# Designing a minibinder against the TRIM9 B30.2/SPRY domain

The target is the B30.2/SPRY domain of the human E3 ubiquitin-protein ligase TRIM9.

Target sequence: SEVAWFAFDPGSAHSDIILSNDNLTVTCSSYDDRVVLGKTGFSKGIHYWELTVDRYDNHPDPAFGVARMDVMKDVMLGKDDKAWAMYVDNNRSWFMHNNSHTNRTEGGITKGATIGVLLDLNRKNLTFFINDEQQGPIAFDNVEGLFFPAVSLNRNVQVTLHTGLPVPDF

Starting binder: GVYYEIINGDVIVTAKGSDDLDLLYDLEQQLMELSDETEDIDFKFKVKAGIRQVQRAIDEAKRRQQ

A model of the two together, with the target as the first chain:
Amino acid sequence: SEVAWFAFDPGSAHSDIILSNDNLTVTCSSYDDRVVLGKTGFSKGIHYWELTVDRYDNHPDPAFGVARMDVMKDVMLGKDDKAWAMYVDNNRSWFMHNNSHTNRTEGGITKGATIGVLLDLNRKNLTFFINDEQQGPIAFDNVEGLFFPAVSLNRNVQVTLHTGLPVPDF
Amino acid sequence: GVYYEIINGDVIVTAKGSDDLDLLYDLEQQLMELSDETEDIDFKFKVKAGIRQVQRAIDEAKRRQQ
């Protein structure tokens, strides 16, 4: 497997995105959801990264996943056909792509939660984890092409990216 | 007043211009509970939009009280 070190990309982020901590930490100035991408794109191999939810105020519902470079940046991640995401709140999640949702799953996030994203381009699937446990089934299969790590969030959420992690055993 | 209504599946919020922070926070809490309770994600998105409207109204009310 490949281990990549990367940060969020200020160059492709919506202008409401606020980056800090050497571009590893993001929040937003808007009550509306905005998108930020990681700087590194993946088109092959197996990749895993985590995000810690540093701040989670007033029941926001961020989304985490992957996107093409040209994804819409002023809507929630998964609204267009350029993003594949887990949309999650304090007690549930769904998988979102092209304005369609699947697999309502019990389990959510609070302040301090860790989100894992596993992009397996050998098997062509995307899987999500909350606090080291798989959330729902394999979220998307038959995925291919160039993907960037991606997050959407509003002013009530702050997340920090953790990279350079080994791919989980399974 | 400060309240919400459900009309034909849409969430309609009345909150703009209010200076009553206690009522605004109460409305925000009501909508958050509604968002937590619904199993319909499309309706949840409409509730989210209502929450954002109330949050903007809270922010505006705070500014007027400076």

Every structure and binding effect described here is computed, and none is measured.

1. We begin with S35N, in the binder's first helix, where Ser35 makes a backbone hydrogen bond with target Arg92. The variant ranks slightly higher and becomes the parent, the design we build on. Asn35 keeps that bond, and binder Lys44 now rests against Arg92, so the benefit may be indirect.

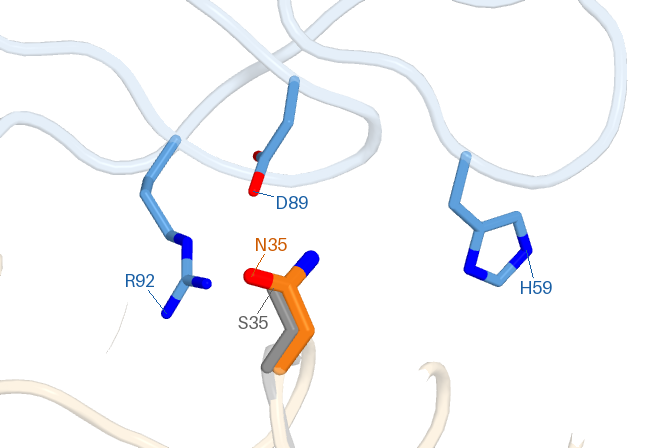
S35N, with the old side chain in gray, the new one in orange, and target His59, Asp89 and Arg92 in blue. The close-ups each come from a single predicted structure, whose polar contacts are dashed; only those that persist from model to model count as bonds in the text.

2. M32I/K48D/Q55E spans two helices. In the first, Met32 touches target Asn58 and His59; in the second, Lys48 forms salt bridges with target Asp33 and Asp61, and Gln55 contacts target Tyr31. Predicted affinity barely moves, and the parent stays. Asp48 faces the like-charged Asp61 but hydrogen-bonds to target Tyr87, while binder Glu28 and Glu55 pair with target Arg155. Gains and losses may cancel.

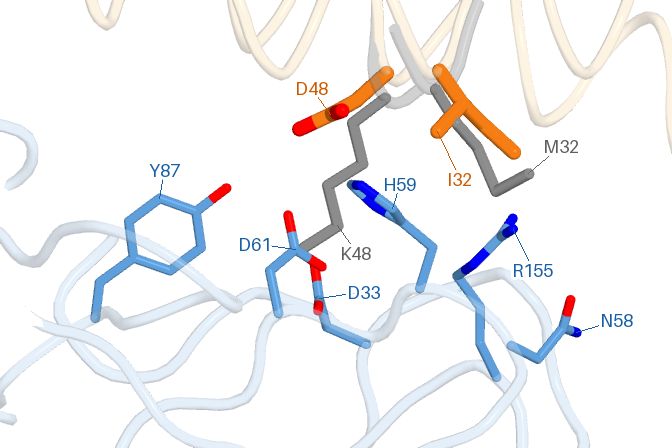
K48D and M32I, with target Asp33, Asn58, His59 and Asp61.

3. F45V replaces a second-helix ring lying against target Met76, Tyr87 and Met96. It ranks far lower. No reliable bound arrangement emerges, probably because valine is too small to cover this hydrophobic patch.

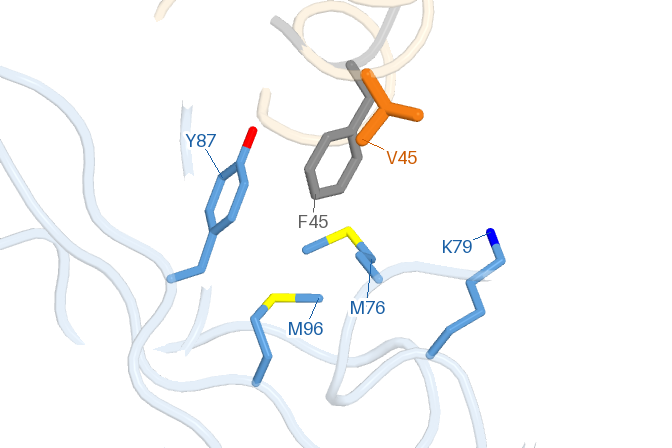
F45V, with target Met76, Tyr87 and Met96.

4. With N35Y we return to the backbone bond with target Arg92. This mutation is expected to reduce affinity greatly. Tyr35 instead engages target His59, Asp61 and Tyr87, and binder Lys44 loses its salt bridge to Asp61, suggesting that the ring intrudes on the lysine's site.

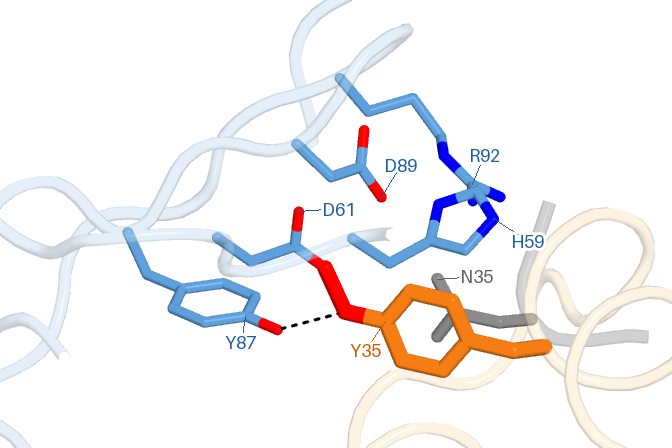
N35Y, with target His59, Asp61, Tyr87 and Arg92.

5. D59V alters a second-helix aspartate that hydrogen-bonds to target Tyr31 and pairs with target Arg155. The variant ranks far lower. Its placement is uncertain, so the lost polar contacts are only a tentative explanation.

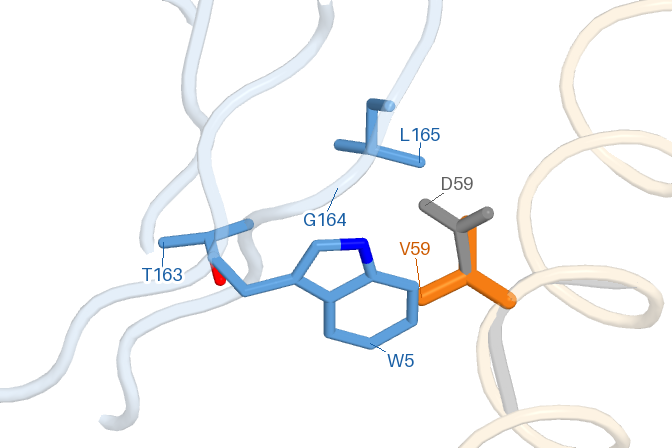
D59V, with the old binder laid onto the new pose beside target Trp5, Thr163, Gly164 and Leu165.

6. Now take Q55E alone, where glutamine leans on target Tyr31. The ranking is essentially unchanged, and we keep the parent. Glu55 holds that contact and adds a hydrogen bond to target Asn156, apparently for little net gain.

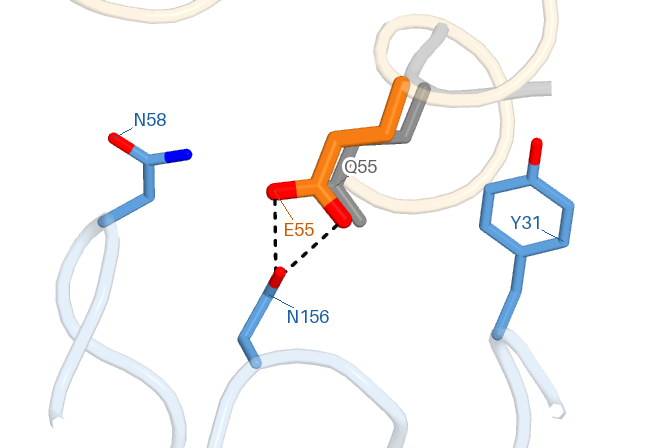
Q55E, with target Tyr31, Asn58 and Asn156.

7. D36Y changes a first-helix residue that hydrogen-bonds to target His59 and Asn90 and has a backbone bond with target Asn91. It is expected to reduce affinity. Tyr36 merely rests on Asn90 and Asn91, and binder Asn35 and Thr38 lose their backbone bonds with target Arg92. The bulky ring plausibly unsettles this polar network.

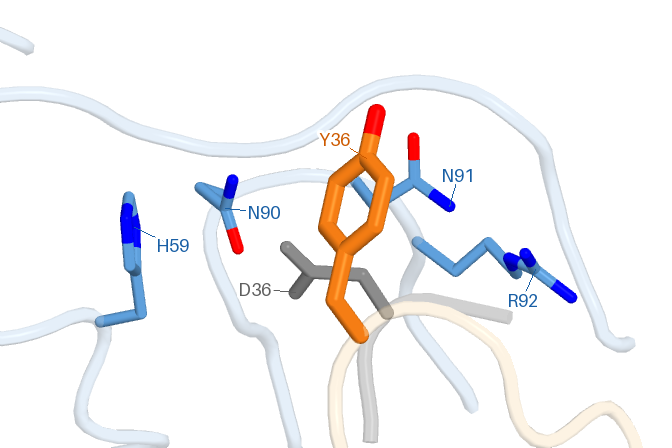
D36Y, with target His59, Asn90, Asn91 and Arg92.

8. F45K/R52N/R56D lies along the second helix, where Phe45 covers the hydrophobic patch and both arginines touch target Tyr31 and pair with target Asp32. This variant ranks far lower, with no dependable model of the complex. Charge on a greasy surface and lost salt bridges could both contribute, but we cannot separate them.

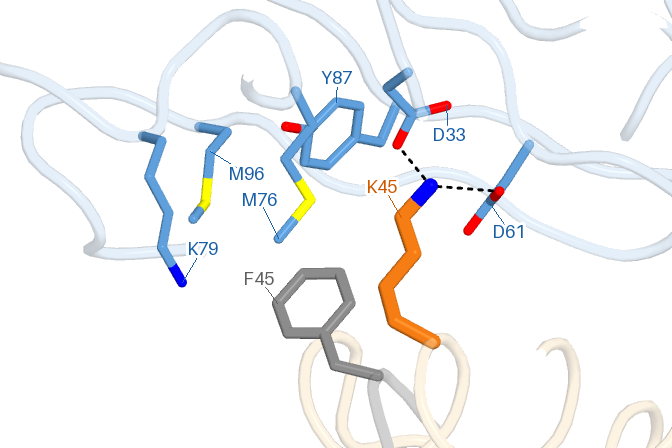
F45K, with target Met76, Lys79, Tyr87 and Met96.

9. N35Q lengthens the amide at the backbone bond with target Arg92. Expected affinity holds steady, and the parent remains. The bond survives, so a longer polar side chain seems to fit where tyrosine does not.

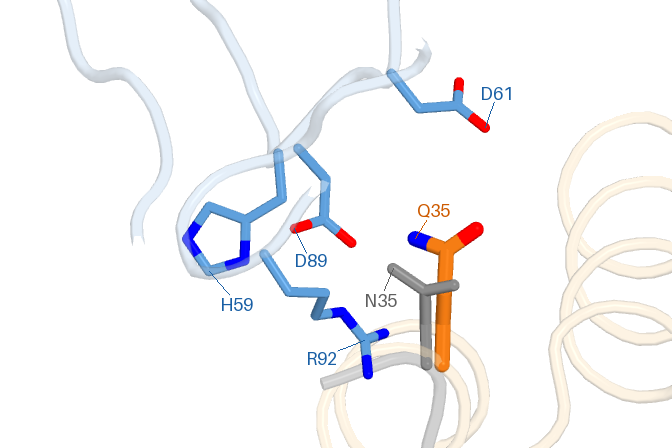
N35Q, with target His59, Asp61, Asp89 and Arg92.

10. R56L swaps out an arginine that contacts target Tyr31 and Asp32. It is expected to enhance affinity slightly, and we carry it forward. Leu56 gives up the salt bridge but stays on Tyr31, suggesting that nonpolar contact with the ring is enough here.

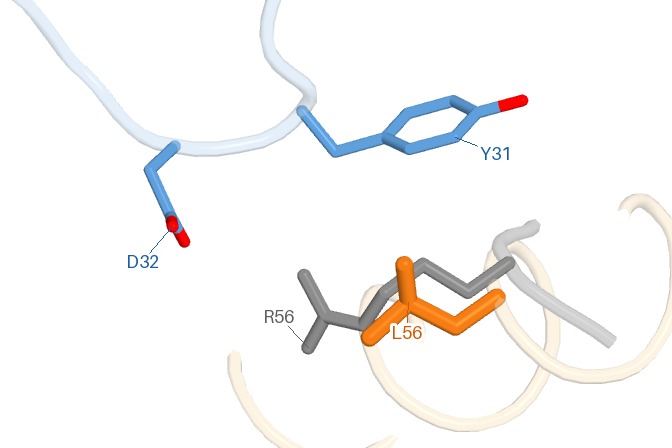
R56L, with target Tyr31 and Asp32.

11. Consider I41L, in the second helix, where isoleucine nestles among target Tyr87, Trp94 and His101. The variant ranks lower. Leucine touches the same rings, but binder Lys44 loses its bonds to target Asp61 and Tyr87. The different branching may displace that neighbor.

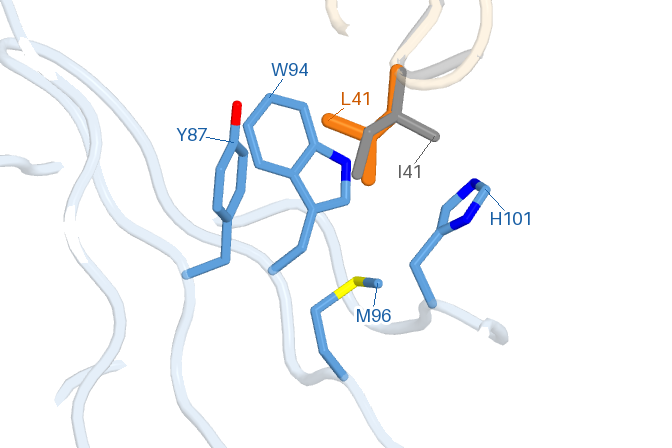
I41L, with target Tyr87, Trp94, Met96 and His101.

12. I41Y/Q55I/D59L changes the same isoleucine and two residues that touch target Tyr31. It ranks level with the parent and is not kept. Tyr41 extends to target Met96, Ile55 stays on Tyr31, and Leu59 only grazes it. Added packing may offset lost polar contacts, including the bridge from binder Lys44 to target Asp61. In this combination, at least, binder Asp59 is dispensable.

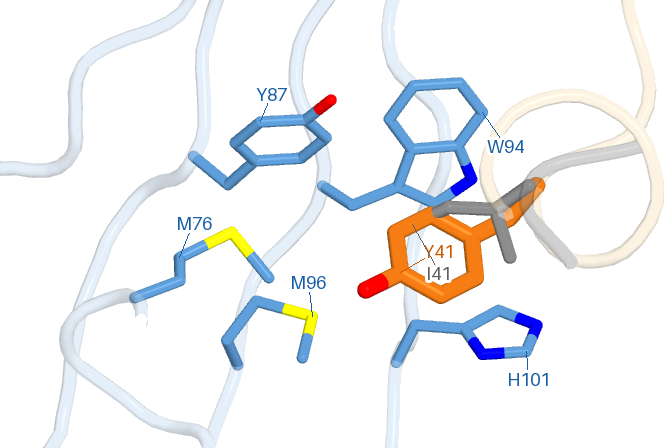
I41Y, with target Tyr87, Trp94, Met96 and His101.

13. Next is M32I/T38V/Q55E. Met32 touches target Asn58, loop residue Thr38 has a backbone bond with target Arg92, and Gln55 meets target Tyr31. The variant ranks higher and becomes the parent. Ile32 contacts target His59 as well as Asn58, Val38 keeps the backbone bond, and Glu55 hydrogen-bonds to target Asn58 and Asn156. Binder Glu28 also bonds to Asn58. A closer fit around that target loop may explain the gain, though no single mutation can be credited.

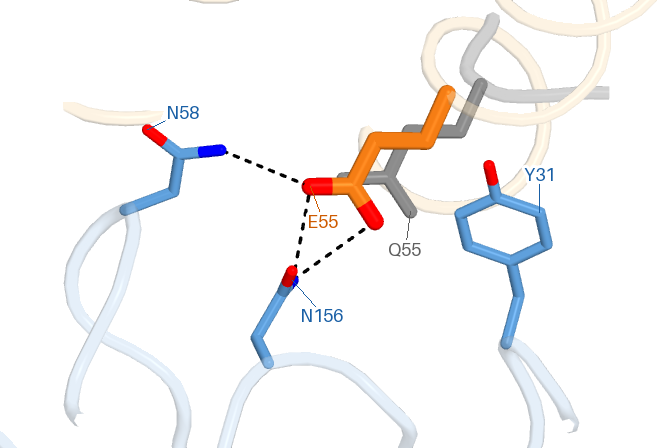
Q55E, with target Tyr31, Asn58 and Asn156.

14. N35S restores the original serine at the backbone bond with target Arg92. It is expected to reduce affinity sharply. That bond persists, but binder Glu28 and Ile32 let go of target Asn58, and binder Asp36 loses its hydrogen bond to target His59. Since the opposite swap gives only a slight gain in variant 1, this position's importance seems to depend on its neighbors.

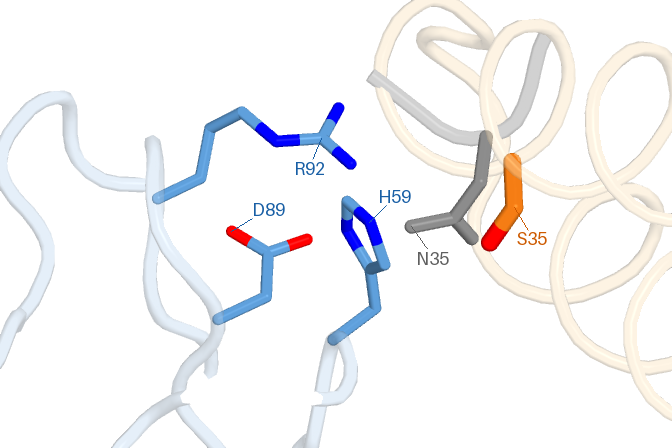
N35S, with target His59, Asp89 and Arg92.

15. E28R reverses the charge of a first-helix residue hydrogen-bonded to target Asn58. The result ranks lower. Arg28 touches Asn58 without the bond, and binder Lys48 loses its salt bridge to target Asp61; either loss could matter.

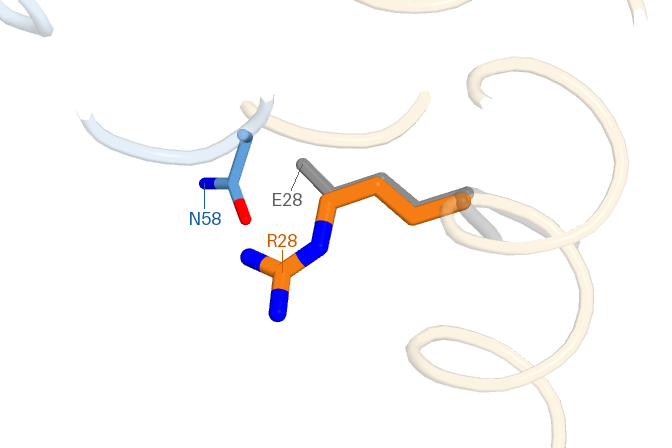
E28R, with target Asn58.

16. D36T replaces the aspartate that bonds with target His59 and Asn91. It ranks far lower. Thr36 turns to target Asn90, Asn91 and Arg92, while binder Asn35 loses its backbone bond to Arg92. Like tyrosine, threonine forfeits this position's bond to His59, which may help align the helix.

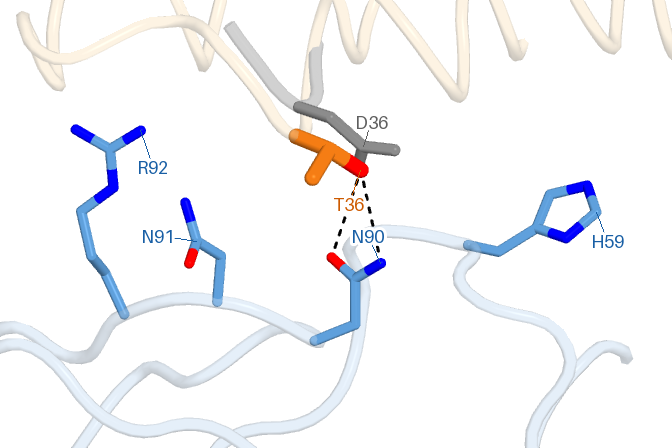
D36T, with target His59, Asn90, Asn91 and Arg92.

17. R52K exchanges one base for another at a salt bridge with target Asp32. Predicted affinity is about the same, so arginine stays. Lys52 preserves the bridge and touches target Tyr31, suggesting that either positive side chain serves.

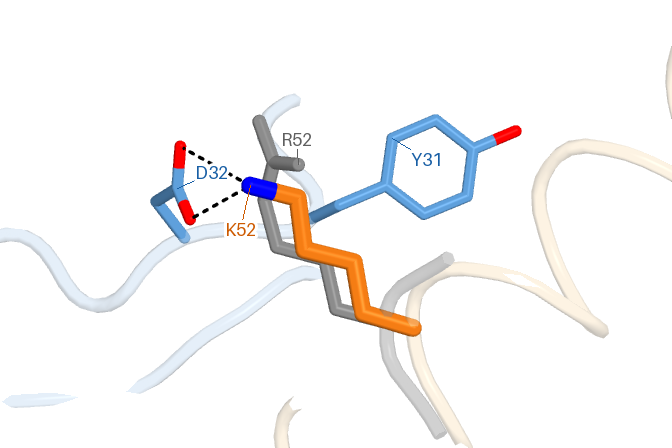
R52K, with target Tyr31 and Asp32.

18. In E28Y/I41N/K44H, the original Glu28 bonds to target Asn58 and Ile41 sits among the target's aromatic rings. Lys44, in the second helix, pairs with target Asp61 and Asp89 and hydrogen-bonds to target Tyr87. The combination is expected to reduce affinity greatly, and the binder cannot be placed with confidence. Losing hydrophobic packing and charge pairing together is a plausible cause.

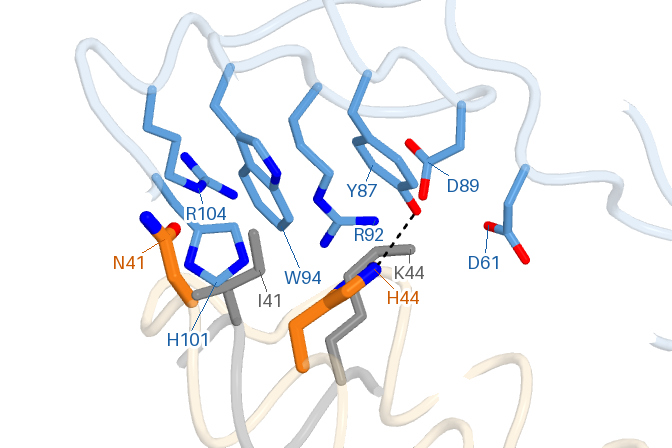
K44H and I41N, with target Asp61, Tyr87, Asp89, Trp94 and His101.

19. K48H changes the lysine that bridges target Asp33 and Asp61. The variant ranks far lower. His48 hydrogen-bonds to Asp61 and touches target Arg155, but both salt bridges vanish, as do first-helix contacts with target Asn58 and His59. Lost charge is an incomplete explanation, since variant 2 tolerates aspartate here alongside other mutations; the ring's shape may also matter.

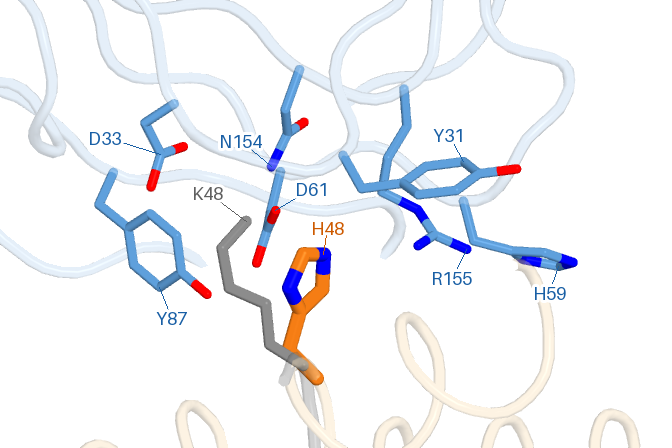
K48H, with target Asp33, His59, Asp61 and Arg155.

The best design is therefore variant 13, which carries M32I/S35N/T38V/Q55E/R56L. It ranks far higher than the starting binder, and its interface is predicted with confidence.

Final sequence: GVYYEIINGDVIVTAKGSDDLDLLYDLEQQLIELNDEVEDIDFKFKVKAGIRQVELAIDEAKRRQQ

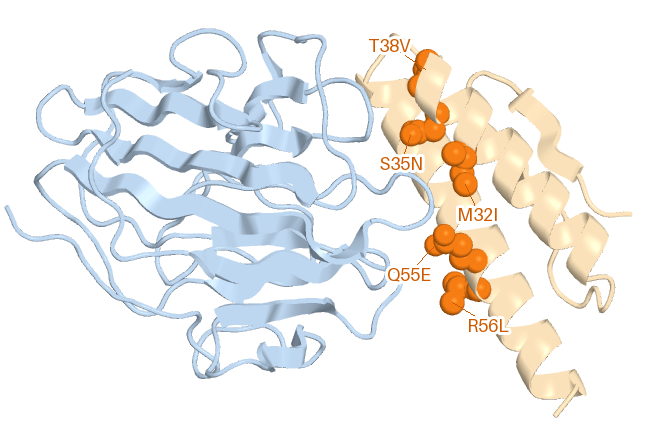
The final complex, with the target pale blue, the binder pale orange, and side chains that differ from the start as orange spheres.

So what does this target want? On the binder's second helix, the predictions favor Ile41 against target Tyr87, Trp94 and His101, and a large hydrophobic residue, Phe45, against target Met76 and Tyr87. Beside them, binder Lys44 and Lys48 meet the target's acidic Asp33, Asp61 and Asp89. Farther along, arginine or lysine at binder position 52 pairs with target Asp32, while binder Glu55 and Leu56 cover target Tyr31.

On the first helix, the predictions favor Glu28, Ile32 and Asp36 around target Asn58 and His59, with an amide at binder position 35. That residue and binder Val38 hold target Arg92 through backbone bonds.

Among binder substitutions, the predictions disfavor a small side chain at 45, tyrosine at 35 or 36, threonine at 36, arginine at 28, histidine at 48 and valine at 59. Even conservative swaps, such as leucine at 41 or serine at 35, can keep their own contacts and still reduce predicted affinity, apparently by disturbing their neighbors.